# Tuning a minibinder against an antitoxin

The binder covers a long stretch of the antitoxin's surface: acidic and hydrophobic helical faces, a short loop, and an arginine-rich end. It is a helical minibinder of 81 residues.

Target sequence: MYMTVLSLADARASLSKHVESAVTTHERFEITRNGARVAVLMSAEDYDALVETVDILSNPDEVAALRTAIAELESGDVSSADEVRAAMVARGRLAG

Starting binder: SRAFFEYALYLSVALKSGKPVDPYVIVTLLAKMVDEMGDYKSLTLDILERAKKYFEKQEGEENKKSLELVKEMIKAVEAED

Predicted complex (target, then binder):
């Protein structure tokens, strides 16, 4: 996946715009200075998600529990698209 | 809860794998993500868009129904404040 590349000068010039894009569209920016990668701009949401993902992957018990939970789901605790739509409408998440 | 991130992790890997994924699993987990997303609207939309692209390439009745459901989920999540 390509990240948008910004010079340090470009990042400084339009910081608010790039922060808004990072927050609203999940965009990530690579900031260069004299041609070298020196920083990354991402939303706080993306940073938290990355840290949480690393925490899960770093814990073998959590990885094993995730595999077990997915295997149990695949064996019978799943719903069709029609059933999911109906349930989501019933709980106000989708318009009926 | 950490379950939300676990669903996101599983779907990110599964939808990128190039292998067929059970549409029942995908839509069940997506519904859980939408219910539990809290402040993580943008991550939820990213996974929904990946699922949309996945289903656009699939054939069959359940995959087509799943595509339409994912489109509805995207609209609903985008409309939340």
């Amino acid at each position: 996946m390509y990240m948008t590349v910004l010079s340090l000068a470009d990042a400084r010039a339009s910081l608010s715009k790039h922060v808004e894009s990072a927050v609203t569209t999940h965009e990530r920016f690579e900031i260069t200075r004299n041609g070298a990668r020196v920083a990354v701009l991402m939303s706080a949401e993306d940073y938290d998600a990355l840290v949480e993902t690393v925490d899960i992957l770093s814990n073998p018990d959590e990885v094993a529990a995730l595999r077990t939970a997915i295997a149990e789901l695949e064996s019978g605790d799943v719903s069709s698209a029609d059933e999911v739509r109906a349930a989501m409408v019933a709980r106000g998440r989708l318009a009926g | 809860s950490r379950a939300f991130f676990e669903y996101a992790l599983y779907l990110s890997v599964a939808l990128k794998s190039g292998k067929p994924v059970d549409p029942y699993v995908i839509v069940t987990l997506l519904a859980k993500m939408v219910d539990e997303m809290g402040d993580y609207k943008s991550l939820t939309l990213d996974i929904l868009e990946r699922a949309k692209k996945y289903f656009e390439k699939q054939e069959g009745e359940e995959n087509k129904k799943s595509l339409e459901l994912v489109k509805e989920m995207i609209k609903a999540v985008e409309a939340e404040d």

All structures and binding effects described here come from computation, not measurement. Each variant is built on the best design so far and compared with it, and mutations always refer to the binder.

## p.Tyr24Phe + p.Glu62Ala

Binder Tyr24 lies along the target's Val78–Ser80 loop, while binder Glu62 touches target Ser80 and hydrogen-bonds to the backbone of Ala81. Predicted binding after this pair is sharply reduced, and the starting design stays.

The model no longer places the binder with confidence, so new contacts cannot be read. Losing the backbone hydrogen bond is a plausible cause, but the tyrosine hydroxyl disappears too.

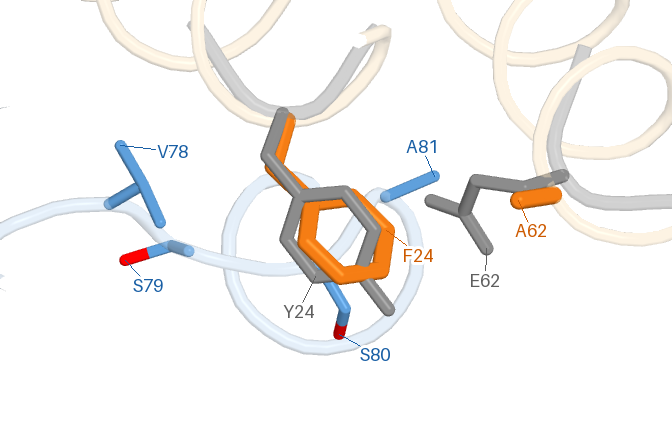
Close-up of p.Tyr24Phe + p.Glu62Ala by target Val78, Ser79, Ser80 and Ala81, with old side chains gray, new ones orange and target residues blue. Each close-up shows one of several predicted models, with close polar atoms joined by dashes; the text counts only contacts that most of the models share.

## p.Tyr24Lys + p.Tyr40Lys + p.Lys41Arg

Binder Tyr24 covers the same loop, Tyr40 rests against target Glu45, and Lys41 hydrogen-bonds to that glutamate through its backbone. In predicted binding, the variant is neither a gain nor a loss, and it is not kept.

Lys24 still lines the target loop, suggesting that a long aliphatic stem can stand in for the ring. Binder Lys40 and Arg41 only graze target Glu45, despite their complementary charge.

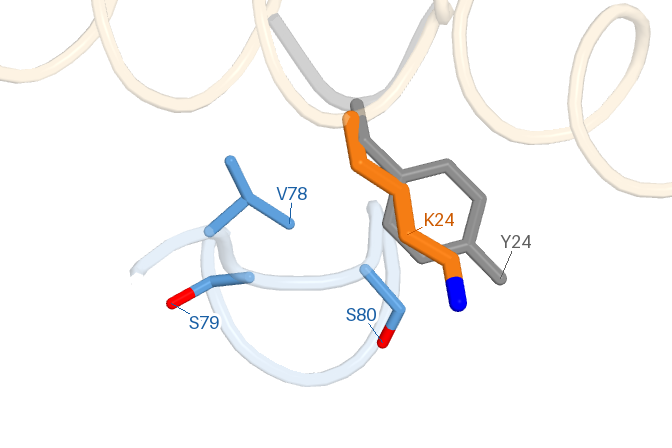
p.Tyr24Lys beside target Val78, Ser79 and Ser80.

## p.Tyr40Leu + p.Glu72Gln

Binder Tyr40 contacts target Glu45, and binder Glu72 forms a salt bridge with target Arg85. Modelled binding goes down, and both mutations are dropped.

Leu40 hardly reaches the target, and Gln72 leaves target Arg85 for Leu94. Since Tyr40 has already been replaced without net cost, the broken charge pair is the likelier explanation.

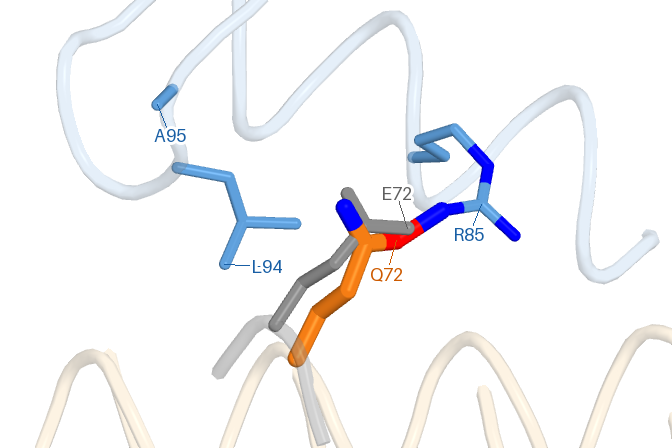
p.Glu72Gln with target Arg85, Leu94 and Ala95.

## p.Leu9Ile + p.Val25Leu

Binder Leu9, in helix 1, touches target Leu57, and binder Val25, in helix 2, touches target Glu74. Predicted binding after these mutations improves, making this the best design so far.

Ile9 nestles among target Thr53, Ile56, Leu57 and Leu66, while the longer Leu25 extends to target Leu73 and Val78. Both probably bury more hydrophobic surface, though their shares cannot be separated.

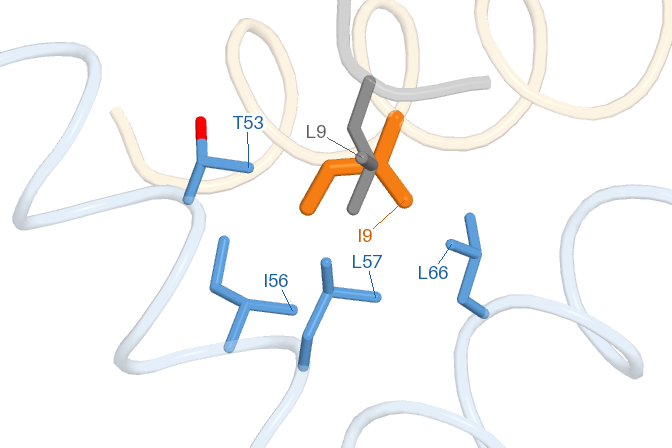
p.Leu9Ile among target Thr53, Ile56, Leu57 and Leu66.

## p.Tyr24Met + p.Leu29Met + p.Glu80Met

On the binder, Tyr24 lines the target loop, Leu29 meets target Ile70 and Leu73, and Glu80 pairs with target Arg93. The variant is a predicted step backward and is set aside.

Met24 and Met29 keep their predecessors' partners, but Met80 cannot form the salt bridge. The backbone hydrogen bonds from binder Val34 and Asp35 to target Arg93 also vanish, pointing to a weaker hold on that arginine.

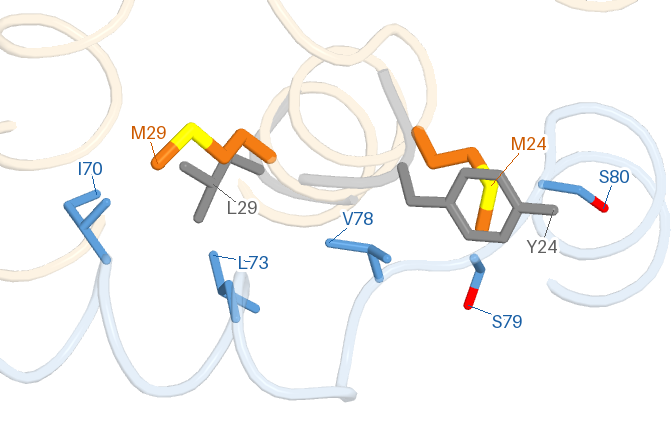
p.Tyr24Met + p.Leu29Met with target Ile70, Leu73, Val78, Ser79 and Ser80.

## p.Asp39Asn + p.Ser42Gly

Binder Asp39, in a loop, sits close to the like-charged target Glu45. Binder Ser42, in helix 3, touches target His26 and hydrogen-bonds to target Asp46. Computed binding goes up, and both mutations are carried forward.

Asn39 keeps its contact without the repulsion. Gly42 makes little contact itself, but binder Lys41, Leu43 and Phe5 now reach target His26, Ala49 and Thr53, respectively. Removing the side chain may let this end settle closer, although binder Leu25 and Leu29 lose target Leu73.

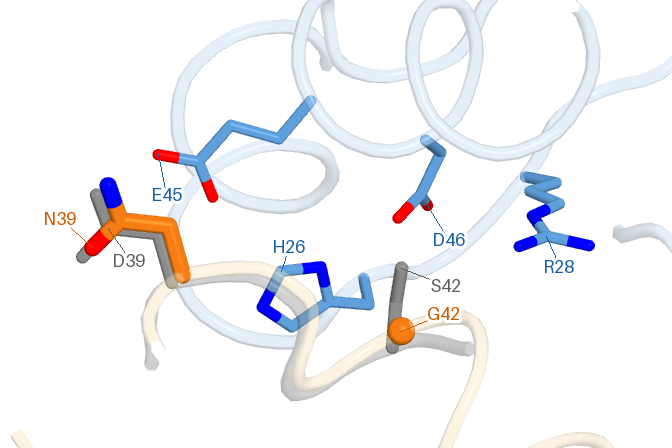
p.Ser42Gly + p.Asp39Asn near target His26, Arg28, Glu45 and Asp46.

## p.Ile9Leu + p.Gly42Ser + p.Asp46Ser

Binder Ile9 fills the patch around target Ile56, Gly42 skims target His26, and binder Asp46 pairs with target Arg28. Predicted binding after the three mutations is reduced, so none is kept.

Leu9 misses target Thr53 and Leu66, and Ser46 finds no lasting partner. Ser42 touches target His26, but the recent gains by binder Phe5, Lys41 and Leu43 disappear. Looser packing at both sites may explain the decline.

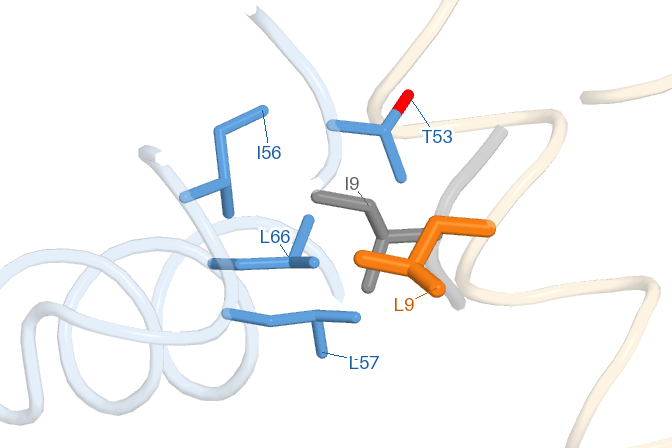
p.Ile9Leu facing target Thr53, Ile56, Leu57 and Leu66.

## p.Thr28Ile + p.Glu62His

Binder Thr28 touches target Val78 and hydrogen-bonds to the Ser79 backbone, while binder Glu62 bonds to the backbone of target Ala81. In predicted binding, this is a large step backward, and it is discarded.

No reliable binding arrangement emerges. This is the second such result with binder Glu62 replaced, which suggests it helps position the target chain. Isoleucine also lacks the hydroxyl of Thr28, so either loss could matter.

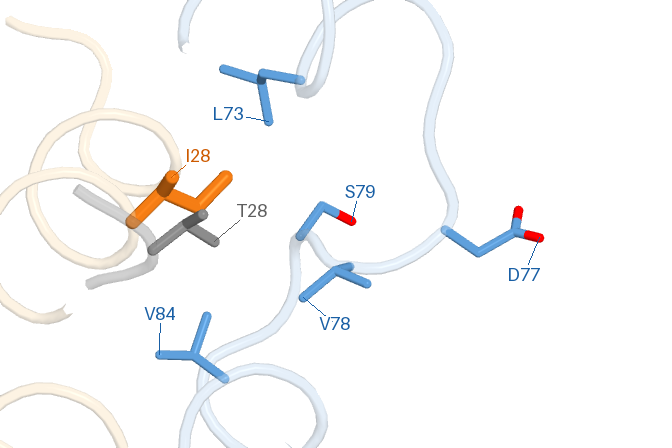
p.Thr28Ile with target Leu73, Asp77, Val78, Ser79 and Val84.

## p.Arg2Tyr + p.Gly42Asn

Binder Arg2 forms salt bridges with target Glu52 and Glu62 and leans on Ile56, while binder Gly42 lies lightly against target His26. Modelled binding falls, and the best design so far stands.

Tyr2 keeps target Ile56 and hydrogen-bonds to target Glu62, but offers no positive charge. Asn42 bonds to target His26 and Asp46, yet binder Phe5, Lys41 and Leu43 again lose contacts. The new hydrogen bonds apparently fail to repay the lost charge pairing and packing.

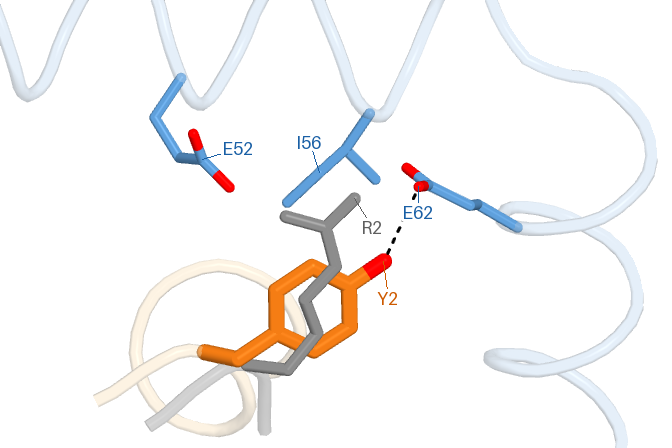
p.Arg2Tyr near target Glu52, Ile56 and Glu62.

## p.Glu6Gln + p.Lys65Arg

Binder Glu6 touches target Leu66 and sits near the like-charged target Glu62. Binder Lys65 pairs with target Asp82. Predicted binding after these mutations is about the same, and they are not adopted.

Gln6 hydrogen-bonds to target Glu62 and reaches Ile56, while Arg65 preserves the salt bridge. The contacts look favorable and do not explain the absence of a gain.

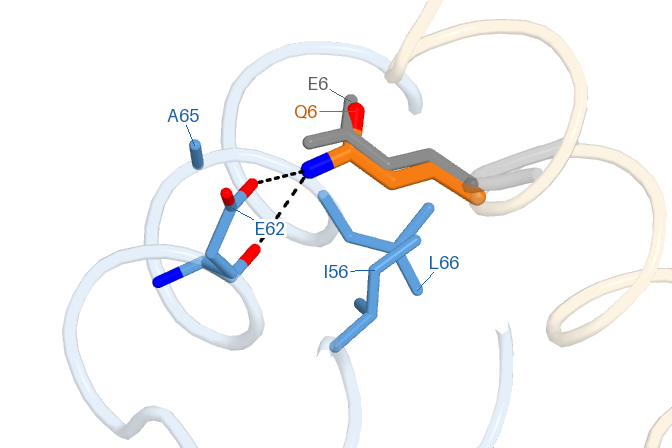
p.Glu6Gln beside target Ile56, Glu62, Ala65 and Leu66.

## p.Arg2Ile + p.Leu29Phe + p.Ala31Asn

Binder Arg2 bridges target Glu52 and Glu62, Leu29 touches target Ile70, and Ala31 sits against target Met88. The variant is expected to bind less well than the best design so far and is dropped.

Ile2 scarcely contacts the target. Phe29 adds target Leu73, and Asn31 trades target Met88 for Val84 and a hydrogen bond to Arg91. Binder Val34 also loses Met88, and Asp35 its salt bridge to target Arg93. The lost charge pairs and reduced cover over the methionine probably outweigh the additions.

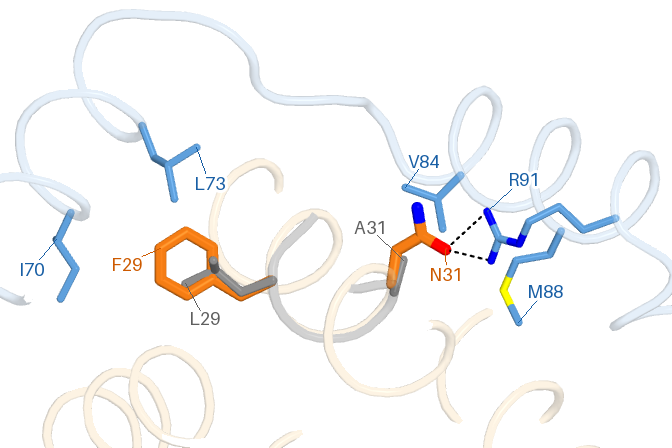
p.Ala31Asn + p.Leu29Phe with target Ile70, Leu73, Val84, Met88 and Arg91.

## p.Glu6Gln + p.Lys65Asn

Binder Glu6 lies by target Glu62 and Leu66, and binder Lys65 forms its salt bridge with target Asp82. Computed binding stays roughly put, and the variant is not kept.

Gln6 reaches target Ile56 and bonds to the target Glu62 backbone, while Asn65 only brushes Asp82. Since arginine and asparagine fare alike alongside Gln6, this salt bridge seems to contribute little.

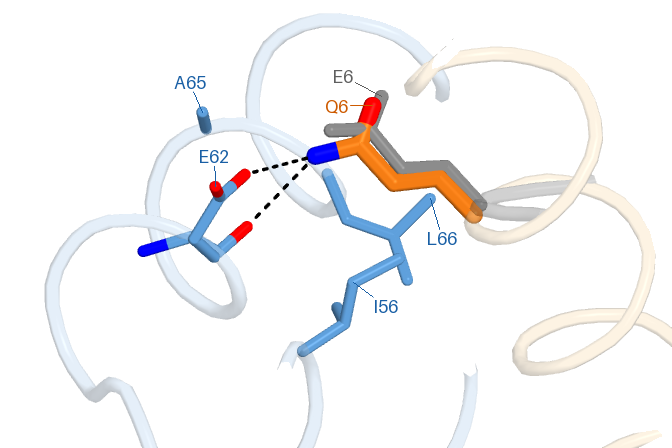
p.Glu6Gln with target Ile56, Glu62, Ala65 and Leu66.

## p.Ile9Thr + p.Tyr10Ala + p.Asp35Glu

Binder Ile9 occupies its hydrophobic patch, Tyr10 rests on target Ile70, and Asp35 pairs with target Arg91 and Arg93. Predicted binding after this set is greatly reduced, and it is rejected.

Thr9 loses target Thr53 and brings a hydroxyl into nonpolar surroundings. Ala10 still touches target Ile70 with a much smaller side chain, and Glu35 holds Arg93 but not Arg91. Any of these could contribute.

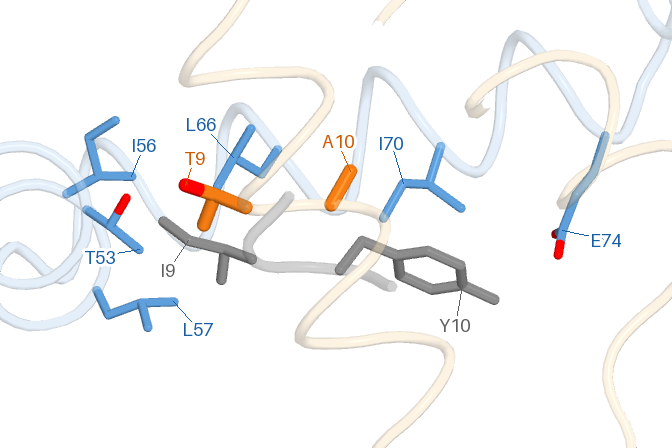
p.Ile9Thr + p.Tyr10Ala with target Thr53, Ile56, Leu57, Leu66, Ile70 and Glu74.

## p.Asp35Tyr + p.Lys65His

Binder Asp35 engages target Arg91 and Arg93, including a backbone hydrogen bond to the latter, and binder Lys65 pairs with target Asp82. In modelled binding, this is a major step backward, so neither mutation stays.

Tyr35 lies against target Met88 and both arginines without those polar bonds, and His65 makes only glancing contact. Because the Lys65 salt bridge appeared dispensable, losing Asp35 is the more probable cause.

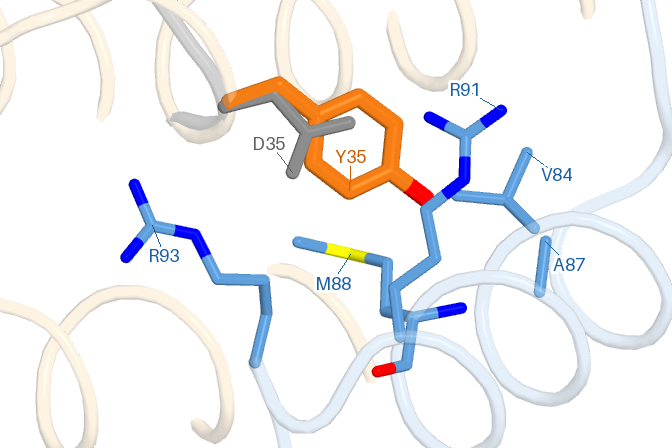
p.Asp35Tyr among target Val84, Ala87, Met88, Arg91 and Arg93.

## p.Leu25Ile + p.Gly42Ser

Binder Leu25 spans target Glu74 and Val78, while Gly42 passes close to target His26, Arg28 and Asp46. Predicted binding drops, and the design remains as it was.

Ile25 no longer reaches target Val78. Ser42 regains its hydrogen bond to target Asp46, but binder Phe5 and Leu43 lose target Thr53 and Ala49. That loss accompanies every side chain restored at position 42, consistent with a preference for glycine, though no variant isolates it.

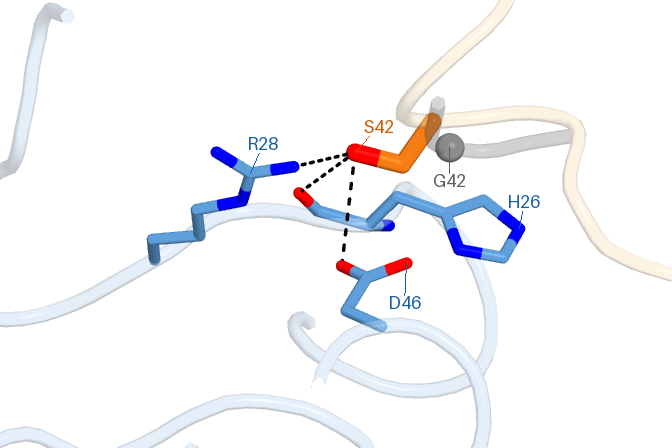
p.Gly42Ser near target His26, Arg28 and Asp46.

## p.Ile9Val + p.Thr28Gln

Binder Ile9 contacts target Thr53, Ile56, Leu57 and Leu66, and binder Thr28 grips the target loop at Val78 and Ser79. Computed binding after this pair is much weaker, and both mutations are discarded.

Val9 retains all its partners. Gln28 touches target Ser79 without the backbone hydrogen bond, and both it and binder Leu25 lose Val78. A disturbed loop contact seems the main cause, though the smaller valine may add to it.

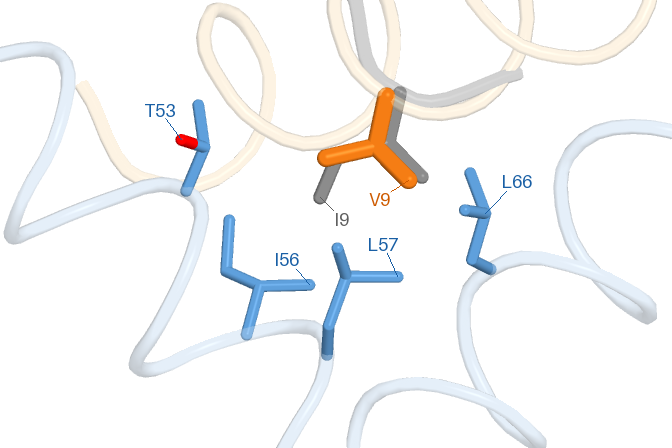
p.Ile9Val among target Thr53, Ile56, Leu57 and Leu66.

## p.Glu6Tyr + p.Lys41Arg + p.Asp46Leu

Binder Glu6 touches target Leu66 near the like-charged target Glu62, Lys41 rests on target His26, and binder Asp46 pairs with target Arg28. In predicted binding, the variant is an improvement and becomes the best design so far.

Tyr6 spreads over target Ile56, Glu62, Ala65 and Leu66 and hydrogen-bonds to the glutamate, while binder Tyr7 gains target Leu73. Arg41 keeps its partner, and Leu46 gives up the salt bridge. The ring is the likeliest source of the gain, since glutamine also removed the charge without net benefit, but it is not tested alone.

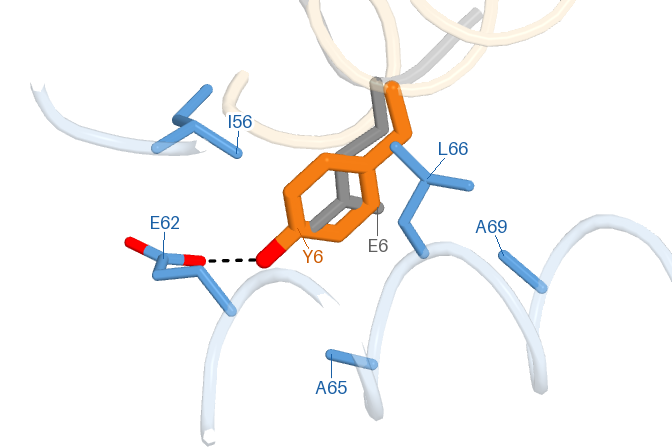
p.Glu6Tyr with target Ile56, Glu62, Ala65, Leu66 and Ala69.

## p.Arg2Tyr + p.Arg41Leu + p.Glu72Tyr

Binder Arg2 pairs with target Glu52 and Glu62, Arg41 touches target His26, and Glu72 pairs with target Arg85. Modelled binding goes down steeply, and the variant is dropped.

Leu41 keeps target His26, and Tyr72 reaches target Leu94 and bonds to the Ala95 backbone. Neither tyrosine can replace the salt bridges, however, and losing them at both ends of the interface probably explains the size of the fall.

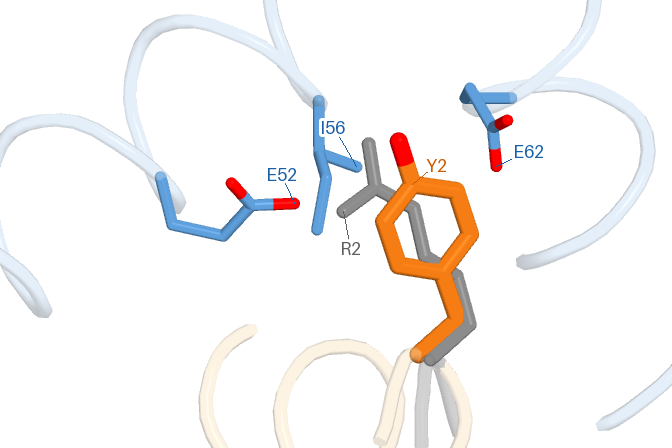
p.Arg2Tyr beside target Glu52, Ile56 and Glu62.

## The final design

The best design overall carries p.Glu6Tyr + p.Leu9Ile + p.Val25Leu + p.Asp39Asn + p.Lys41Arg + p.Ser42Gly + p.Asp46Leu. It is predicted to bind far better than the start, with a confidently modelled interface.

Final binder: SRAFFYYAIYLSVALKSGKPVDPYLIVTLLAKMVDEMGNYRGLTLLILERAKKYFEKQEGEENKKSLELVKEMIKAVEAED

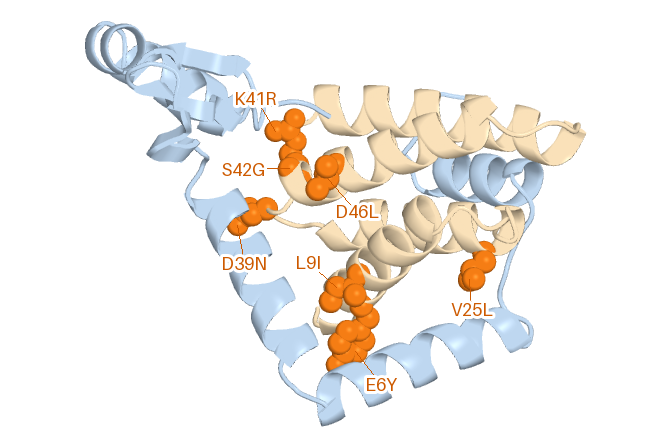
The final complex, with the target pale blue, the binder pale orange and side chains that differ from the start as orange spheres.

## What this target wants from a binder

The predictions favor close hydrophobic packing on the target's helices, with binder Tyr6 and Ile9 over the patch around target Ile56 and Leu66, and binder Leu25 reaching target Val78. They also favor keeping binder Thr28 and Glu62, which hydrogen-bond to the target backbone at Ser79 and Ala81.

Complementary charge is favored at binder Arg2, facing target Glu52 and Glu62, and at binder Asp35, Glu72 and Glu80, facing the target's arginines. The salt bridges from binder positions 46 and 65 appear expendable.

The modelled results argue against acids at binder positions 6 and 39, a side chain at 42, a smaller or polar residue at 9, and trading the favored charges for aromatic bulk. Because every variant combines mutations, each of these preferences remains an inference.